User: The target is a DUF6916 family protein from Brevundimonas.

Target sequence: MKLLAIQDFAAARNQTFDLTMGADTSMPLTLVEVKSLSPTLAPGTMRAPFSLMFRSQSAVVLPQKIYGLRNAVMGALQVFLVPVARDREGIVYQAVFN

Starting minibinder: MKNLINKLIKEIQKLLKELKKLKSDKYKIFIKSQKEFLKELEEAKEKFKDDDDDFIEYIKSEYGFEVTEEKIDELIAQMKLRIERFKKEDQ

Co-folded model of the target and the binder:
Amino acid sequence: MKLLAIQDFAAARNQTFDLTMGADTSMPLTLVEVKSLSPTLAPGTMRAPFSLMFRSQSAVVLPQKIYGLRNAVMGALQVFLVPVARDREGIVYQAVFN
Amino acid sequence: MKNLINKLIKEIQKLLKELKKLKSDKYKIFIKSQKEFLKELEEAKEKFKDDDDDFIEYIKSEYGFEVTEEKIDELIAQMKLRIERFKKEDQ
């Protein structure tokens, strides 16, 4: 079992993660933030919670659901992404690990 | 299985009530996404009201998660953590 922690994402900050859209289609996301949500492990949890923010340059707002992401440092991941912000630099999606 | 989705739906409804207290325009896309997700879950419940297996398969196909107590509780916990961060940022 591999339980990812905030430190596993430190080297991937500012790197591109390819979000799988279909068999031949992907959307690039940039990991723009890695942030602790609590410094300690809450009772009944397996890891201290943290969040990742991914930025897309696409005008399309993706629905919230589990997506496959791939990155050279992190390999393949399955994450629940939620659109949380939009500005002139694109759309920001959040993944929470707890 | 639909009882687990009802649990998720109730938590989304509670989240939307909490977001009304914030009155910030910066969360508009998040709020819209939650309302759409809620509506889609309700529609799926009606569409598959007589077939739990098809409902479960539909949810996994459309949203990527298993309809289990563990996964639903995980998603709810993640939702609560997300909103707590928004409250801090809204100061």

Reply: All structures and binding changes discussed here are computational predictions, not experimental observations.

User: What do the binder swaps E62->D and F65->L do?

Reply: They are predicted to weaken binding. Binder position 62 only grazes target K65 with either side chain. In the binder's loop, F65 lightly touches target I66 and F80, whereas leucine reaches only I66. Losing the ring near F80 may matter, though neither swap is isolated. The start remains the parent sequence.

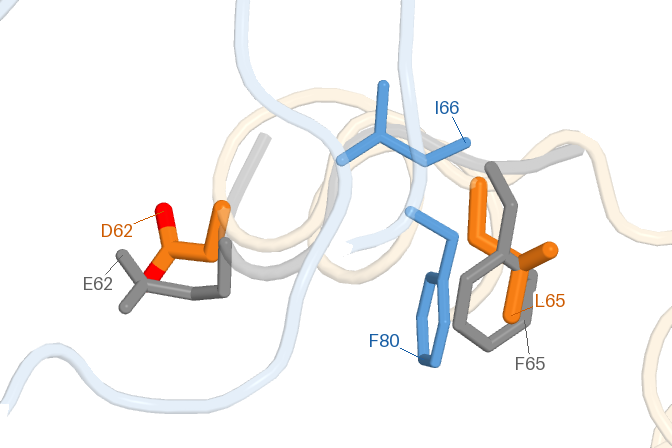
F65->L and E62->D are shown with target I66 and F80, with old side chains gray, new ones orange and target residues blue. Here and below, any dashes link polar atoms that lie close in one sampled model; a bond that most other predictions lack is treated as absent in the text.

User: What about K26->I with F65->M?

Reply: Predicted affinity falls sharply. Binder K26 originally brushes target V84, and F65 brushes target I66 and F80. The variant cannot be placed reliably on the target, and such light contacts do not explain so large a loss.

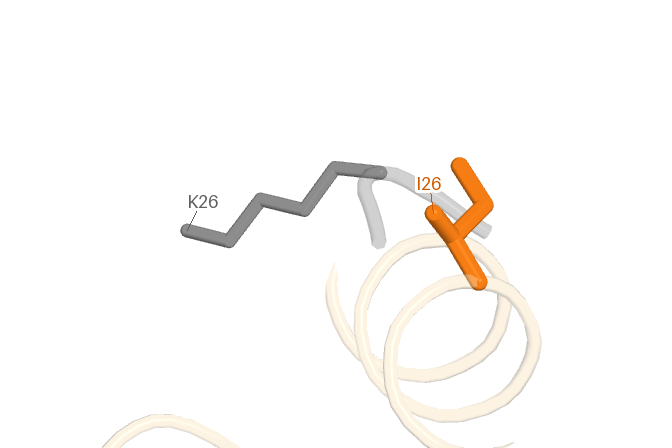
K26->I is overlaid on the parent's pose, with no target residue close enough to draw.

User: And K26->M with R82->N?

Reply: The predicted effect is strongly negative, and no dependable binding mode emerges. Binder R82, on helix 4, lies against target V82 and Q94 and hydrogen-bonds to the latter. Asparagine may be too short to do the same, although replacing K26 could also contribute.

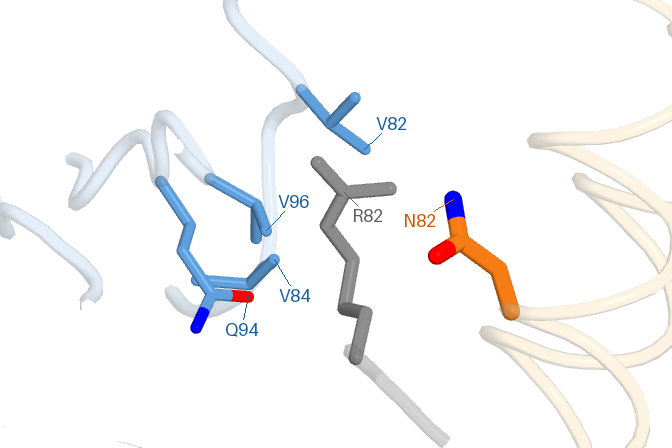
R82->N is overlaid on the parent's pose beside target V82, V84, Q94 and V96.

User: How does I29->R with E74->R fare?

Reply: Predicted affinity is about the same, so the parent sequence stays. On binder helix 2, R29 keeps isoleucine's contacts with target V61, P83, V84 and A85, plausibly through its hydrocarbon stem, but loses target R86. Binder position 74 goes from grazing target N98 to placing a positive charge near target R47, with no evident net cost.

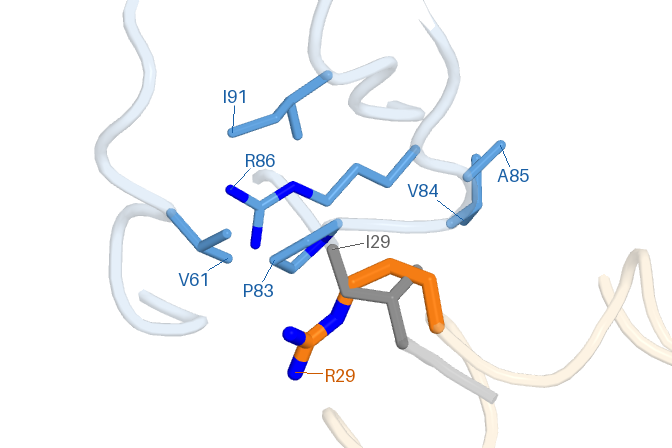
I29->R is shown with target V61, P83, V84, A85, R86 and I91.

User: What happens with Y63->F and F86->R?

Reply: Predicted affinity rises, and this design becomes the parent sequence. Binder F63, on helix 3, keeps tyrosine's contact with target K65 and its backbone hydrogen bond to target I66. Binder R86 still rests on target V84 and adds a hydrogen bond to target Q94, which phenylalanine's ring cannot make, while binder R82 loses its own bond there. Binder K26 also gains a backbone bond to target R86, and binder Y27 meets target A85. Arginine's mix of nonpolar stem and polar tip may suit this site, but neither swap can take sole credit.

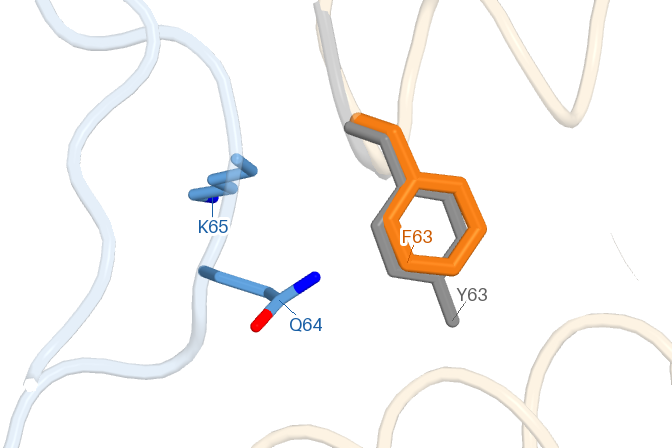
Y63->F is shown beside target Q64 and K65.

User: From that parent, what do I29->V and F63->S do?

Reply: They are predicted to be harmless, but bring no gain and are not kept. The smaller binder V29 loses target I91 while holding the rest of its patch. Binder S63 gives up target K65 but retains the backbone bond to target I66, suggesting that a ring is dispensable here.

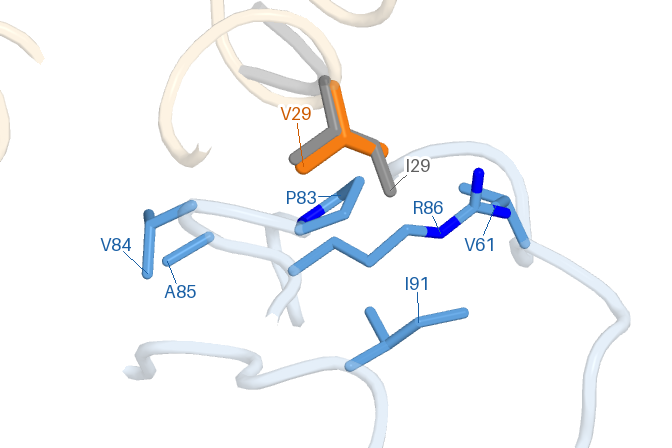
I29->V is shown with target V61, P83, V84, A85, R86 and I91.

User: How about F37->Y and G64->P?

Reply: This pair is predicted to be harmful. Binder F37 touches target Q64 and F80, while tyrosine keeps only Q64. Binder P64 sits more closely against target I66 than glycine does, but neighboring binder F63 loses its backbone bond to I66 and its contact with target K65. Binder S33 also loses its bond to target Q64. Proline's rigidity may distort the loop, or tyrosine's hydroxyl may fit poorly.

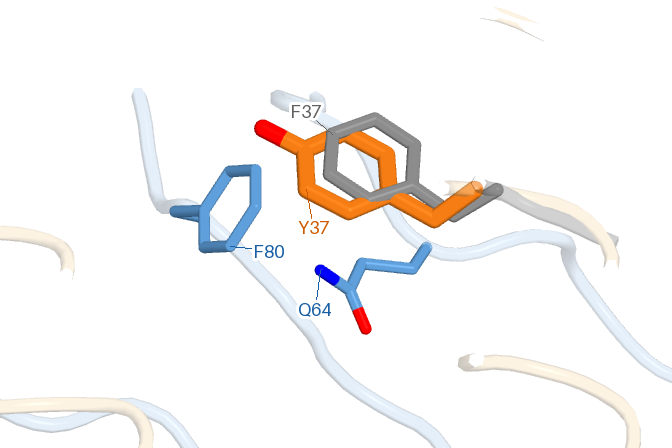
F37->Y is shown with target Q64 and F80.

User: And F37->I with F63->Q?

Reply: Predicted affinity is much lower, with no reliable complex. The swaps remove the binder rings lying against target Q64 and F80 and against target K65, respectively. Since position 63 accepts serine in another design, losing F37 is the likelier cause, though that is an inference.

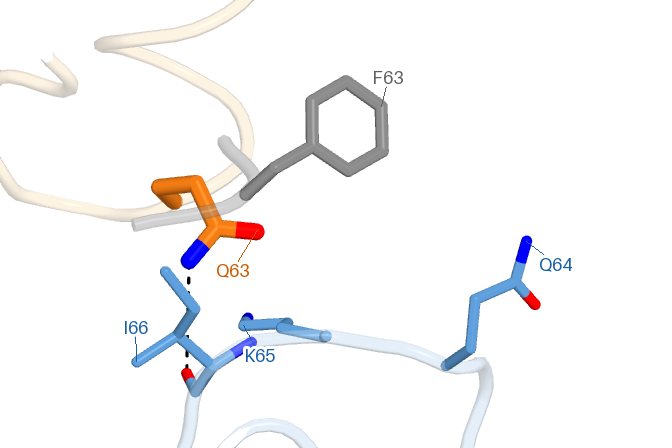
F63->Q is shown with target Q64, K65 and I66.

User: What do Q34->S and Q78->H give?

Reply: They are predicted to weaken binding greatly. Binder S34 preserves the hydrogen bond to target Q64. On helix 4, binder H78 keeps glutamine's bond to the target V96 backbone but loses the one to target N98. Farther away, binder K26 and Y27 lose their hold on target R86 and A85. The bulkier histidine may shift how the binder sits.

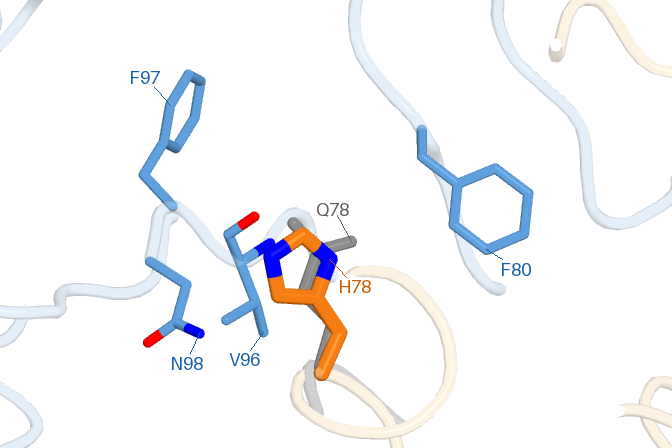
Q78->H is shown with target F80, V96, F97 and N98.

User: What if Q34->S comes with L81->I?

Reply: The predicted effect is positive, and both swaps enter the parent sequence. Binder S34 again bonds to target Q64. Binder I81 keeps leucine's contact with target L37 and adds target V96, while binder R82 gains target V84. Isoleucine's branching may fit this hydrophobic patch better, although serine could contribute. The result also points to histidine as the previous design's problem.

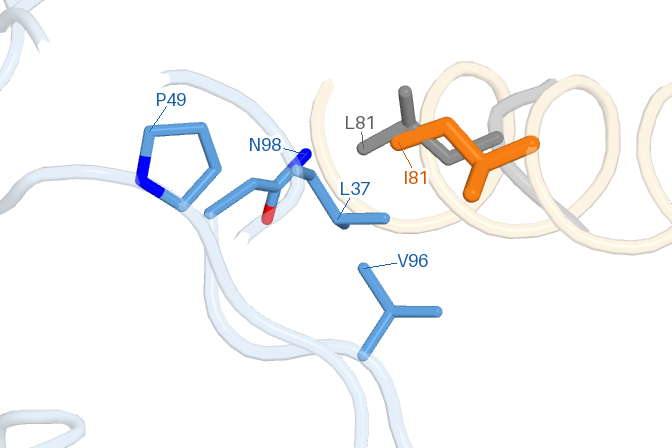
L81->I is shown with target L37, P49, V96 and N98.

User: What is the effect of F30->Y and F63->M?

Reply: Predicted affinity falls steeply, and the binder's placement becomes uncertain. Binder F30, on helix 2, covers target V82 and V84, nonpolar side chains that offer a hydroxyl no partner. That mismatch seems a likelier cause than changing the more tolerant binder position 63 beside target K65.

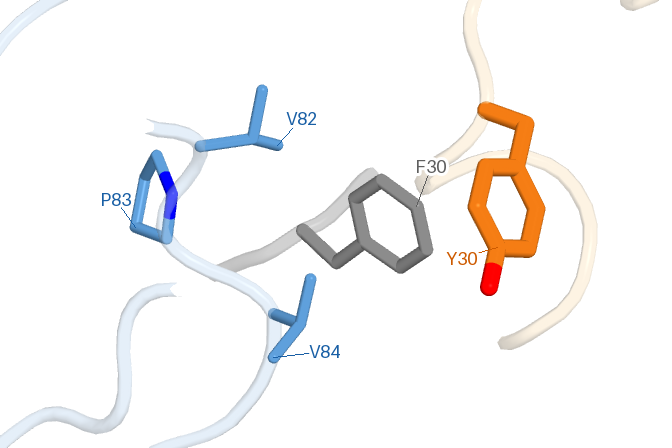
F30->Y is overlaid on the parent's pose near target V82, P83 and V84.

User: And F30->K with K45->I?

Reply: These are predicted to be very harmful, leaving no trustworthy bound structure. Binder K45 has no lasting contact with the target, so suspicion falls on position 30. Lysine, like tyrosine, would bring a polar group toward target V82 and V84.

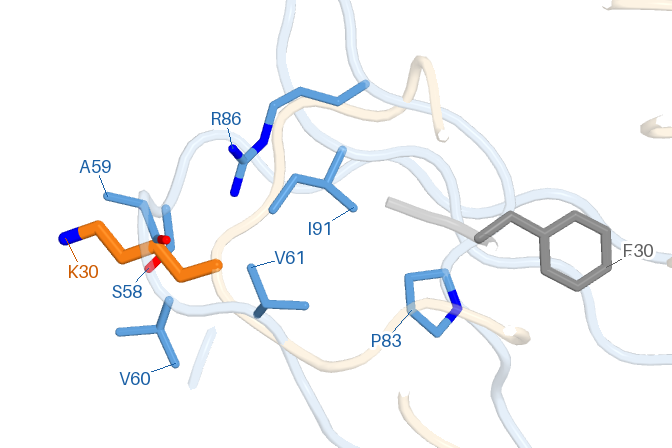
F30->K is overlaid on the parent's pose, with target residues including V61, P83, R86 and I91.

User: How do E62->D and R86->Q fare?

Reply: Predicted affinity is far lower, and the model finds no convincing arrangement. Binder E62 only skims target K65, whereas binder R86 engages target V84 and Q94. Glutamine may lack arginine's reach, but E62->D also appears in an earlier unfavorable design and cannot be cleared.

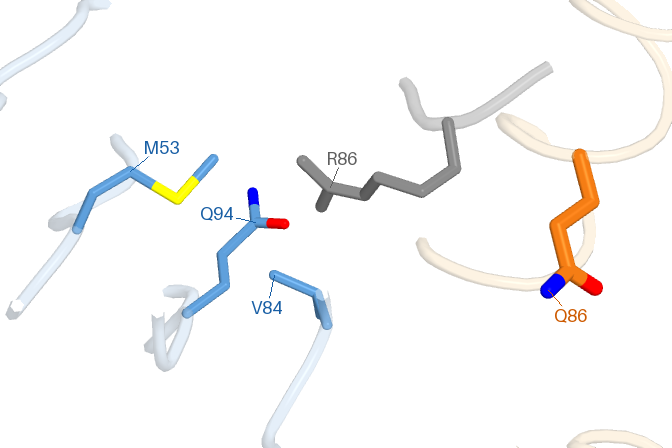
R86->Q is overlaid on the parent's pose beside target M53, V84 and Q94.

User: What about R82->T with R86->F?

Reply: The predicted effect is negative. Binder R82 stretches across target V82, V84, Q94 and V96 and bonds to the Q94 backbone; threonine offers only a hydrogen bond to Q94. Binder F86 keeps target V84 but loses the bond to Q94, and the contacts of binder K26 and Y27 disappear. Both long side chains may help seat helix 4.

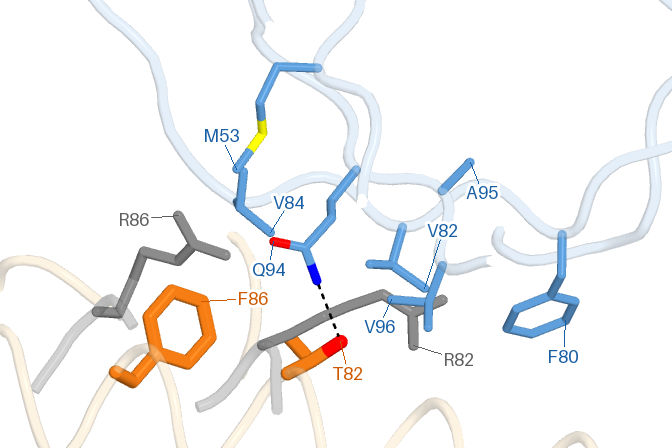
R82->T and R86->F are shown with target residues including V82, V84, Q94 and V96.

User: And R82->T with I29->V?

Reply: This design is predicted to weaken binding substantially. Binder T82 touches only target Q94, while binder V29 loses target V61, R86 and I91 and picks up V84. Valine is tolerated in an earlier pairing, and every design replacing R82 does worse, so losing the arginine probably matters more.

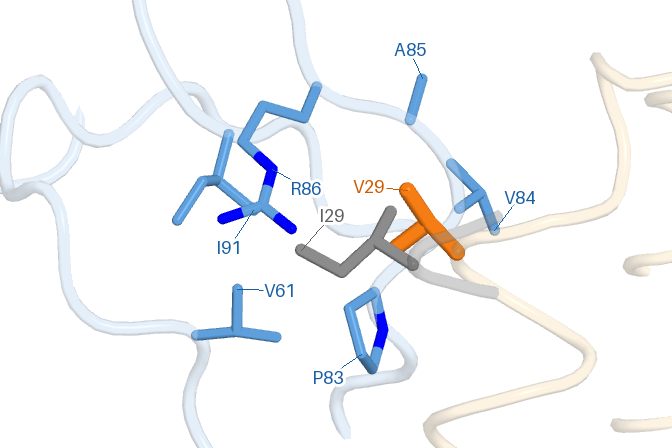
I29->V is shown against target V61, P83, V84, A85, R86 and I91.

User: What do F63->L and Q78->A do?

Reply: Predicted affinity is essentially unchanged, and the parent sequence stays. Binder L63 preserves the contacts with target K65 and I66. Binder A78 still touches target V96 but gives up glutamine's hydrogen bonds, perhaps offset by a new bond from the binder E74 backbone to target N98. Histidine's earlier penalty may therefore reflect shape more than a lost bond.

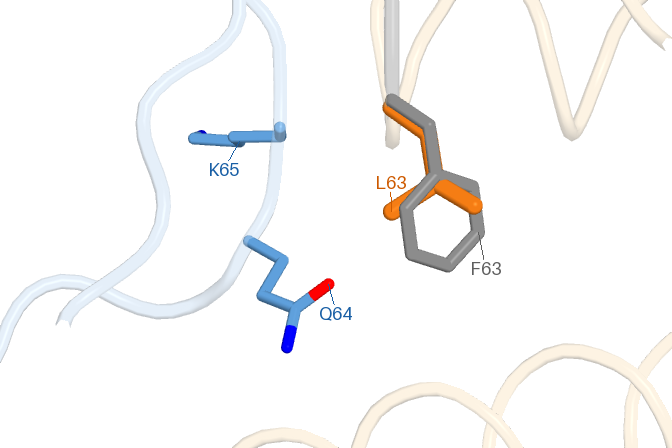
F63->L is shown beside target Q64 and K65.

User: Which design is best overall, and what does this target want?

Reply: The best carries Y63->F, F86->R, Q34->S and L81->I, and its predicted affinity is much higher than the start's.

Final sequence: MKNLINKLIKEIQKLLKELKKLKSDKYKIFIKSSKEFLKELEEAKEKFKDDDDDFIEYIKSEFGFEVTEEKIDELIAQMKIRIERRKKEDQ

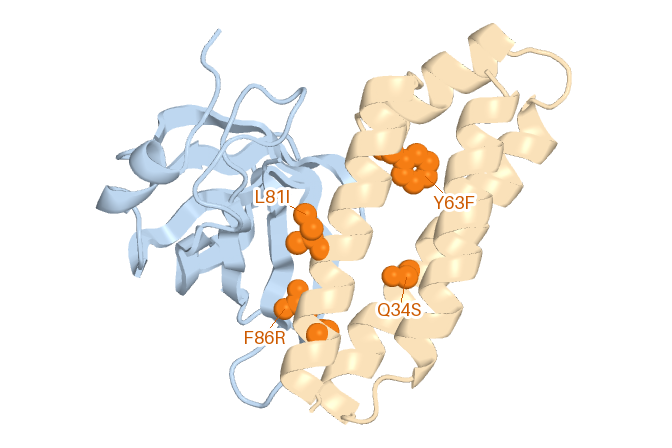
The whole final complex has the target pale blue, the binder pale orange and side chains differing from the start as orange spheres.

The predictions favor nonpolar cover for the target's strands: binder F30 on target V82 and V84, binder F37, F65 and L75 around target F80, and binder I81 against target L37 and V96. They also favor arginines at binder positions 82 and 86, which combine packing on target V84 with hydrogen bonds to target Q94. In the best design, binder S33 and S34 bond to target Q64, and binder R85 forms a salt bridge with target E33.

There appears to be more freedom at binder position 29, given some hydrocarbon to lay against target P83 and A85, and at position 63, whose bond to target I66 uses the backbone. Binder position 78 accepts glutamine or alanine.

On the binder, the predictions argue against polar groups at 30, shorter side chains at 82 or 86, histidine at 78, proline at 64, and replacing K26, F37 or F65. Because every design pairs its swaps, each of these single-position preferences remains an inference.